The target is a cytochrome b5 heme-binding domain-containing protein from Clostridium.

Target sequence: MLRRSDCTYSEAYIPQIKKARLSEMENVYRYRNILTGLTDKYYRDMMLEALTDCIIHLSKYDYILYLNLERNLSNRKNLRQVKEFTIEELSRYDGSNGNPAYVAVNGVVYDLSSEASWGGGTHFGLTAGMDLTLHFEKCHSTPPILSKLPKVGILKS

Starting minibinder: MKSRKEMIEKLFEKLDIFEEAEKKYYEEGDDDDDEDREEALIKFFKIMMKATEKLIKIIKELKGQDD

Structure prediction before any mutation:
Amino acid sequence: MLRRSDCTYSEAYIPQIKKARLSEMENVYRYRNILTGLTDKYYRDMMLEALTDCIIHLSKYDYILYLNLERNLSNRKNLRQVKEFTIEELSRYDGSNGNPAYVAVNGVVYDLSSEASWGGGTHFGLTAGMDLTLHFEKCHSTPPILSKLPKVGILKS
Amino acid sequence: MKSRKEMIEKLFEKLDIFEEAEKKYYEEGDDDDDEDREEALIKFFKIMMKATEKLIKIIKELKGQDD
Repeated sequence: MLRRSDCTYSEAYIPQIKKARLSEMENVYRYRNILTGLTDKYYRDMMLEALTDCIIHLSKYDYILYLNLERNLSNRKNLRQVKEFTIEELSRYDGSNGNPAYVAVNGVVYDLSSEASWGGGTHFGLTAGMDLTLHFEKCHSTPPILSKLPKVGILKS
Repeated sequence: MKSRKEMIEKLFEKLDIFEEAEKKYYEEGDDDDDEDREEALIKFFKIMMKATEKLIKIIKELKGQDD
């Protein structure tokens, strides 16, 4: 797992897992071909052990990739059940005049209304009612506070 | 218990299925946010993890045989 100081910690790690998985699949093909011609029990058992190691590594990579896909898909389905926002609708929730304060990041809309640091709909020059995806991509970070905020919907693309 | 020859043939049969499943379902696409594709990949990884468990059991039985 990459350090959280990197802006895209989990997504950068997944491509490395995919590459390692492809390498192990190539090893499975290689060991299978070697085993096809082996009749000697000693060398066959050595190759079967090597194949076992590849299969165990593949199982670990597949589990990681499975968890990542299932989490991402579940998050998107749950948020669609709540509400889809247009960019125009989002702009109304700017935290002013008693309105809720919402922001969008990577297609997810968060409720900032109860955060004291965002009182009045602004924080360090950032404004509620906006899609802040590009702002956070420039710094290569998603603020940890987002994981604590209520999610109220998705941003309609 | 099956003979050693039958277990080796079973191992290769399972490896063929494992390799064909991997080829069919795990594709190099640049659109990973397609929900239908993601659901297919989830099913694929479930199938592959189950197949991995069976392969390990077969290999363990084979390593104990002399013929």

The structures and binding effects described here may be plausible, but all are computed rather than measured.

## Design 1: positions 45 and 63

What happens to target engagement if the binder gets F to G at position 45 and K to R at position 63? F45, on its second helix, rests against the target's D62, L65, Y66 and L69. K63, in its tail, touches target L48 and forms a salt bridge with E49.

Engagement is predicted to be far weaker, so the start remains the baseline. R63 keeps the bridge, but G45 makes no lasting contact. Losing a large ring from a hydrophobic patch is the likelier cause.

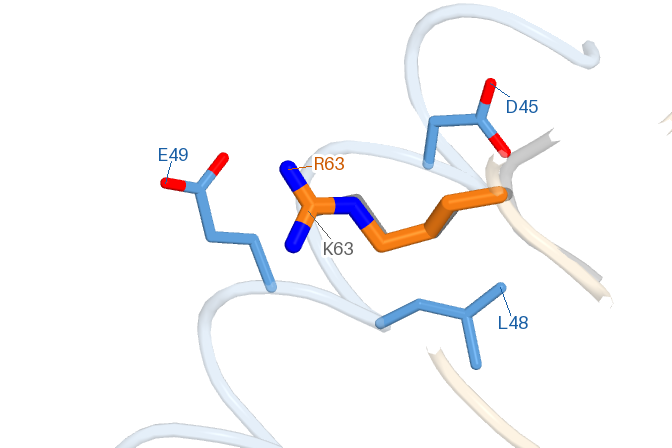
K to R at position 63 beside target D45, L48 and E49, with the old side chain gray, the new one orange and target residues blue. These views use one predicted model apiece and draw its polar contacts as dashes; the text follows the consensus of the predictions, so the two can differ.

## Design 2: positions 16, 41 and 45

Do D to Q at position 16, L to Y at 41 and F to E at 45 favour binding? D16, on the first helix, pairs with target R32, while L41 and F45 share target L69.

They strongly disfavour it in the prediction, and are dropped. No reliable bound arrangement emerges to inspect. Placing glutamate near the target's leucines and acidic D62 could be costly, but any of the edits may contribute.

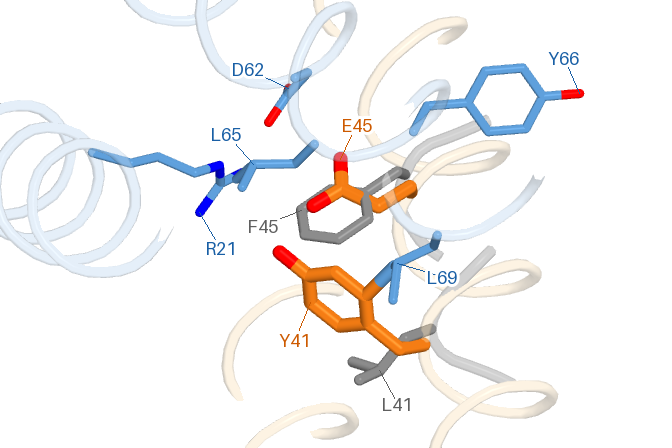
F to E at position 45 and L to Y at 41, with target R21, D62, L65, Y66 and L69.

## Design 3: positions 33, 52 and 59

Are D to G at position 33, T to Y at 52 and I to L at 59 an improvement or a liability? D33 sits in a loop without steady target contact. On the second helix, T52 touches target I55 and S59, and I59 touches L48 and L51.

Predicted binding improves, making this the baseline. Y52 keeps threonine's partners, reaches target L58 and hydrogen-bonds to D62. L59 meets target L51 and T52, while G33 grazes R76. Tyrosine's greater reach is an appealing explanation, though these edits are not tested separately.

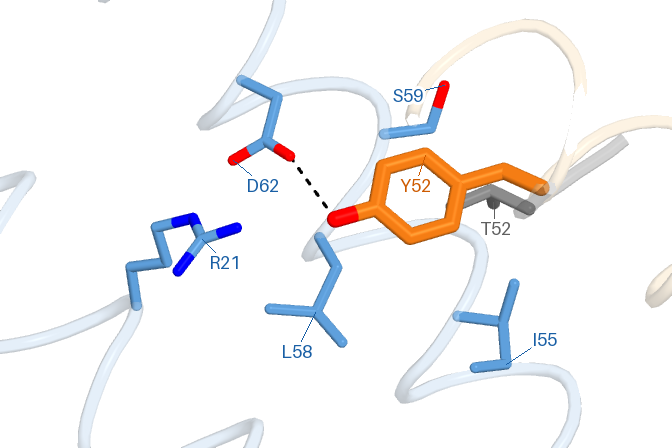
T to Y at position 52, with target R21, I55, L58, S59 and D62.

## Design 4: position 39

How does E to Y at position 39 affect engagement? This second-helix glutamate leans on target L73 and pairs with K77.

Probably very little, by the prediction, and the baseline stands. Y39 gives up the salt bridge and only brushes L73, suggesting that the bridge is dispensable.

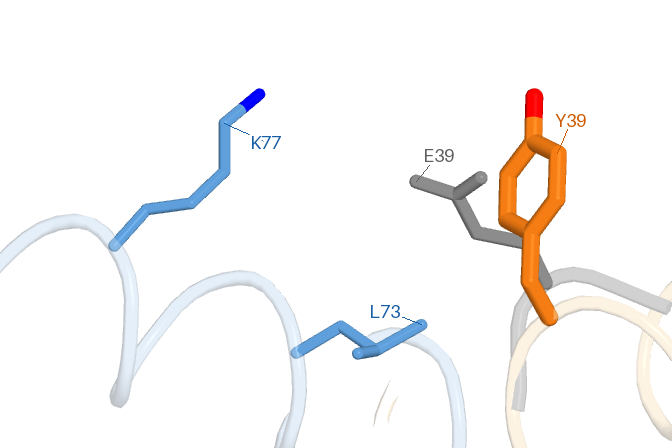
E to Y at position 39, with target L73 and K77.

## Design 5: positions 63 and 64

Do K to R at position 63 and G to K at 64 favour binding or disfavour it? In the baseline's tail, K63 touches target E49 and G64 skims K41 and D45.

Neither, the prediction suggests, so neither is kept. R63 forms a salt bridge with E49, and K64 finds no regular partner. Arginine seems tolerated here, which points further toward the loss of F45 in design 1.

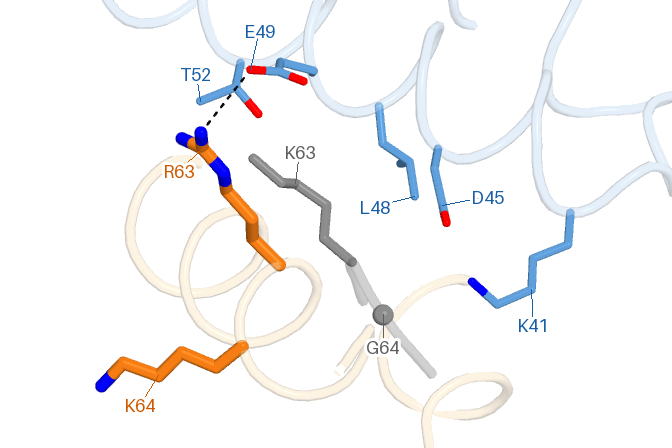
K to R at position 63 and G to K at 64, with target K41, D45, L48, E49 and T52.

## Design 6: positions 45 and 56

Do F to W at position 45 and I to Q at 56 help or hurt? F45 covers target D62, L65, Y66 and L69, while binder I56 lies against the target's I55 and I56.

They are a predicted liability and are discarded. W45 holds D62 and Y66 but loses both leucines, and Q56 loses I55. The larger ring may fit poorly, and polar glutamine may be a poor substitute beside isoleucines.

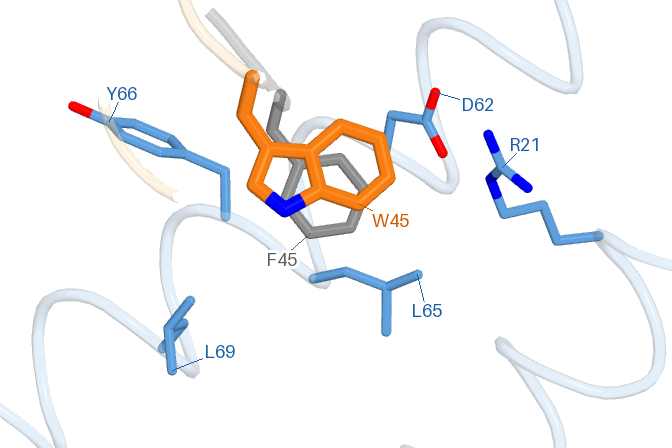
F to W at position 45, with target R21, D62, L65, Y66 and L69.

## Design 7: position 12

What does F to Y at position 12 do to engagement? F12, on the first helix, contacts target R32 and L35.

Predicted engagement is about the same, and F12 stays. Y12 keeps L35 and trades R32 for T36, so the extra hydroxyl appears to be accommodated without benefit.

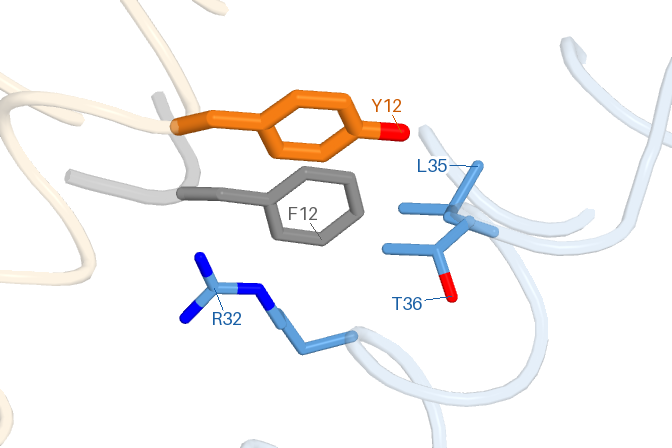
F to Y at position 12, with target R32, L35 and T36.

## Design 8: position 11

Does L to F at position 11 favour binding? This first-helix leucine only just reaches target L48 and L51.

It does in the prediction, and becomes the baseline. F11 settles against target I55 and the binder shifts. F12 leaves target L35 and gains V28 and Y29, while L15 leaves R32 and gains M25. Binder R4 also loses its close approach to the similarly charged target R44. This lone edit earns the credit, perhaps as much for reseating the helix as for its own contact.

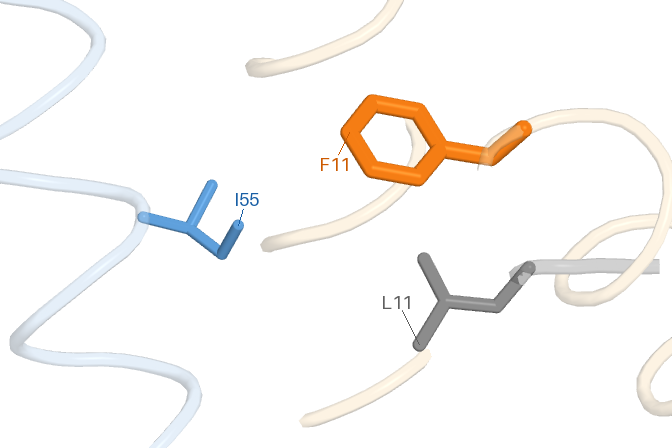
L to F at position 11 beside target I55, with the old binder laid onto the new pose.

## Design 9: positions 15, 18 and 38

Are L to Q at position 15, F to N at 18 and E to I at 38 a gain or a liability? L15 now nestles against target M25 and Y29, and F18 grazes R21 and D62. On the second helix, E38 touches target L73 and pairs with R76.

They are a liability in the model, so the baseline holds. Q15 loses Y29, N18 has no stable contact, and I38 touches L69 and L73 without the bridge. Making the first helix more polar may cost more than isoleucine returns.

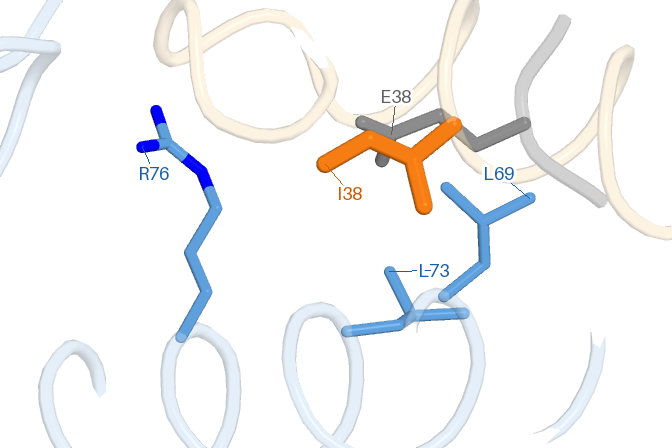
E to I at position 38, with target L69, L73 and R76.

## Design 10: positions 42, 54 and 56

How does engagement respond to I to K at position 42, K to E at 54 and I to L at 56? All sit on the second helix. I42 meets target Y66, L69 and E70, K54 has no steady partner, and I56 meets target I55 and I56.

It is expected to weaken, and the edits are dropped. Yet K42 adds L73 and a salt bridge to E70, L56 adds target T52, and E54 stays clear. These contacts don't explain the decline, though partly burying lysine's charge could be expensive.

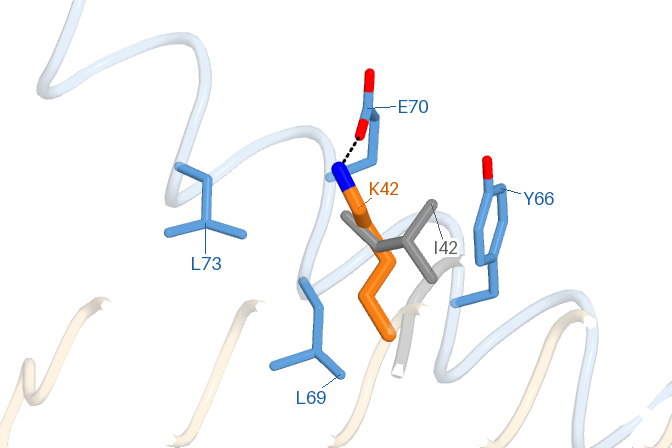
I to K at position 42, with target Y66, L69, E70 and L73.

## Design 11: positions 52 and 55

Do Y to K at position 52 and L to I at 55 favour binding or disfavour it? Y52 spans target I55, L58, S59 and D62, hydrogen-bonding to the last. Binder L55 also touches target I55.

They disfavour predicted binding and are not retained. The new isoleucine keeps leucine's partner. K52 forms a salt bridge with D62, but loses S59 and approaches the positive target R21. That repulsion and the missing ring may outweigh the bridge.

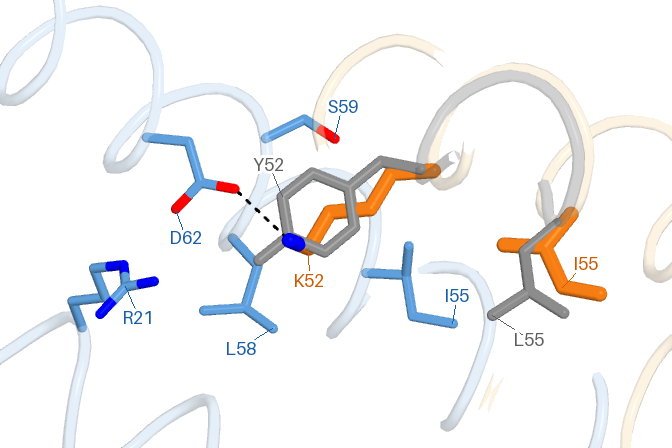
Y to K at position 52 and L to I at 55, with target R21, I55, L58, S59 and D62.

## Design 12: position 66

Does D to N at position 66 help or hinder? This tail residue makes only glancing contact with target K41.

Neither; it is predicted to be neutral, and D66 stays. N66 brushes K41 just as lightly, so the charge seems to matter little.

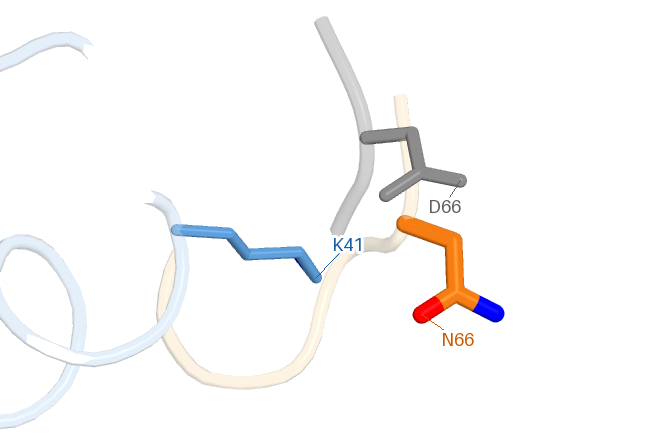
D to N at position 66, with target K41.

## Design 13: positions 22 and 49

What follows for engagement from E to Y at position 22 and M to L at 49? On the first helix, E22 pairs with target R21 but sits near the negative D62. On the second, M49 touches target Y63 and Y66.

Predicted engagement strengthens, giving a new baseline. Y22 lies against R21 and L65, while L49 keeps both tyrosines and adds S59 and D62. Relief of charge repulsion and a snugger fit are both plausible, and either edit could be responsible.

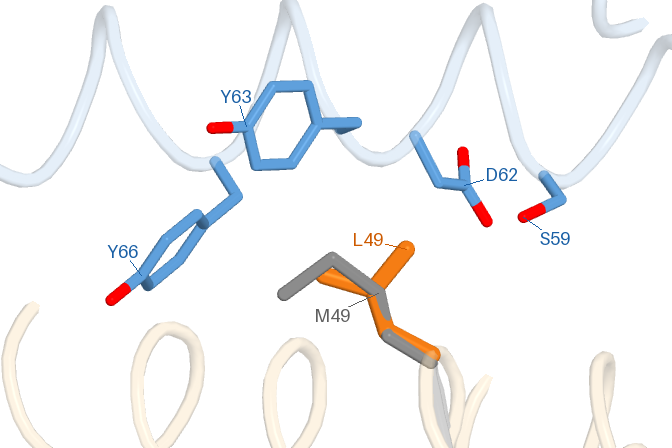
M to L at position 49, with target S59, D62, Y63 and Y66.

## Design 14: positions 22, 35 and 59

Do Y to R at position 22, E to M at 35 and L to I at 59 favour binding? Y22 touches target R21 and L65. E35, early in the second helix, touches target L73 and K77 and pairs with R80. L59 meets target L51 and T52.

The model disfavours them, leaving the baseline unchanged. R22 loses L65 and puts a positive charge beside R21. M35 touches L73 and R80 without a bridge, and I59 trades T52 for L48. Poorer charge matching is a reasonable suspect.

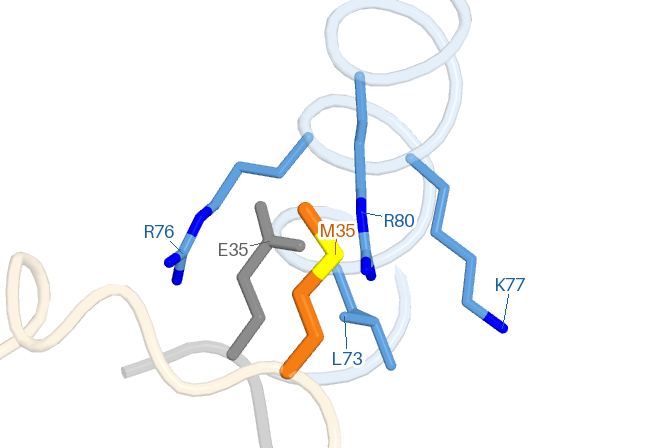
E to M at position 35, with target L73, R76, K77 and R80.

## Design 15: positions 18 and 46

Are F to R at position 18 and K to W at 46 an improvement or a liability? F18 skims target R21 and D62, while K46, on the second helix, rests on target Y66.

They are a large predicted liability and are set aside. W46 still touches Y66, and R18 finds no lasting partner. Binder F12, L15 and D16 all lose target Y29. F18 may therefore support the first helix's placement, although tryptophan could share the blame.

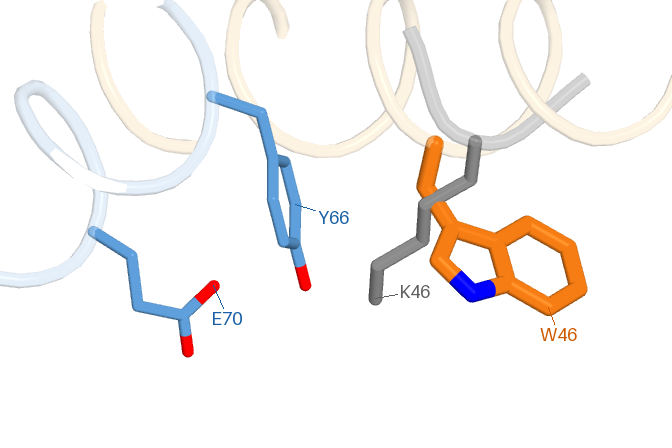
K to W at position 46, with target Y66 and E70.

## Design 16: position 26

Does Y to L at position 26 change engagement? Y26, late in the first helix, leans on target K18.

Probably not, according to the prediction, and Y26 stays. L26 also touches K18, so a ring seems unnecessary here, even though binder Y22 loses target L65 and I42 loses L73.

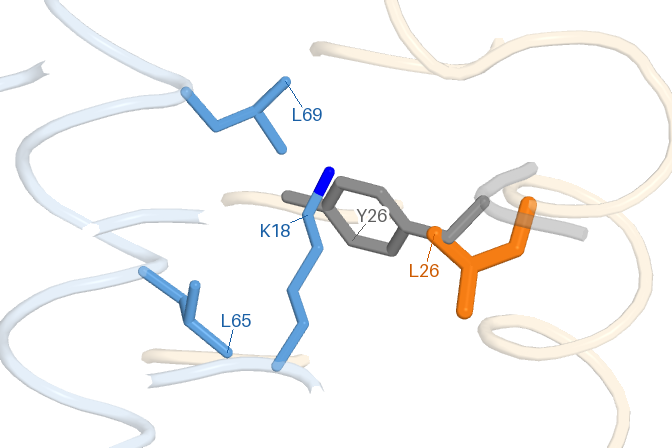
Y to L at position 26, with target K18, L65 and L69.

## Design 17: positions 12, 15 and 38

Do F to H at position 12, L to V at 15 and E to W at 38 favour binding or disfavour it? F12 covers target V28, Y29 and R32, and L15 covers M25 and Y29. E38 touches target L69 and pairs with R76.

They sharply disfavour predicted binding and are dropped. H12 hydrogen-bonds to R32 but loses V28 and Y29, and V15 retains only M25. W38 spreads across L69, N72, L73 and R76 without the bridge. Its broad contact apparently cannot make up for the lost hydrophobic cover and charge pair.

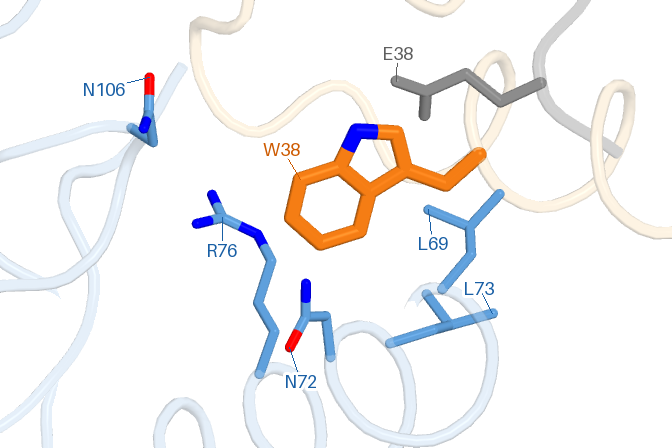
E to W at position 38, with target L69, N72, L73, R76 and N106.

## What this target wants

Design 13 is the best overall, with a confidently modelled interface and far better predicted binding than the start. It carries L to F at position 11, E to Y at 22, D to G at 33, M to L at 49, T to Y at 52 and I to L at 59.

Final minibinder: MKSRKEMIEKFFEKLDIFEEAYKKYYEEGDDDGDEDREEALIKFFKIMLKAYEKLIKILKELKGQDD

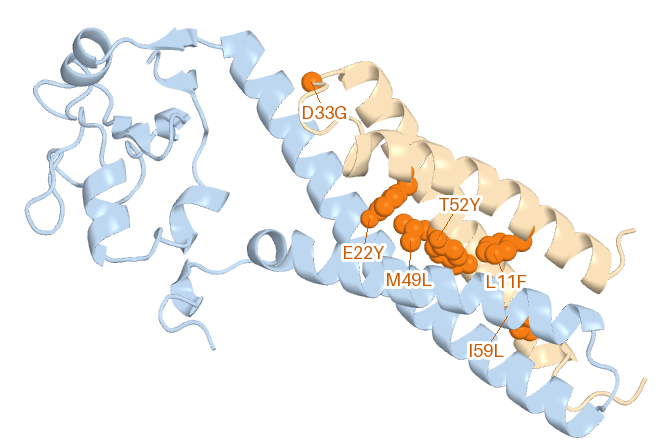
The final complex, with the target pale blue, the binder pale orange and side chains that differ from the start as orange spheres.

The predictions favour hydrophobic side chains along both binder helices. On the first, F11 against target I55 is the only gain traced to one edit, while F12 and L15 cover target M25, V28 and Y29. On the second, I42 and F45 cover target Y66 and L69, with L49, L55, I56 and L59 continuing the strip toward L51.

Near the target's oppositely charged R21 and D62, the favoured designs use tyrosine at binder positions 22 and 52. They also keep acidic E35 and E38 facing target R80 and R76. The edits tried at positions 26, 39, 64 and 66 make little predicted difference.

The predictions argue against replacing F45 or F18, putting polar or smaller residues at position 15, and adding positive charge near target R21, though all these warnings come from combined edits. A new salt bridge or a wider contact does not by itself mean better predicted binding, especially when hydrophobic fit is given up in exchange.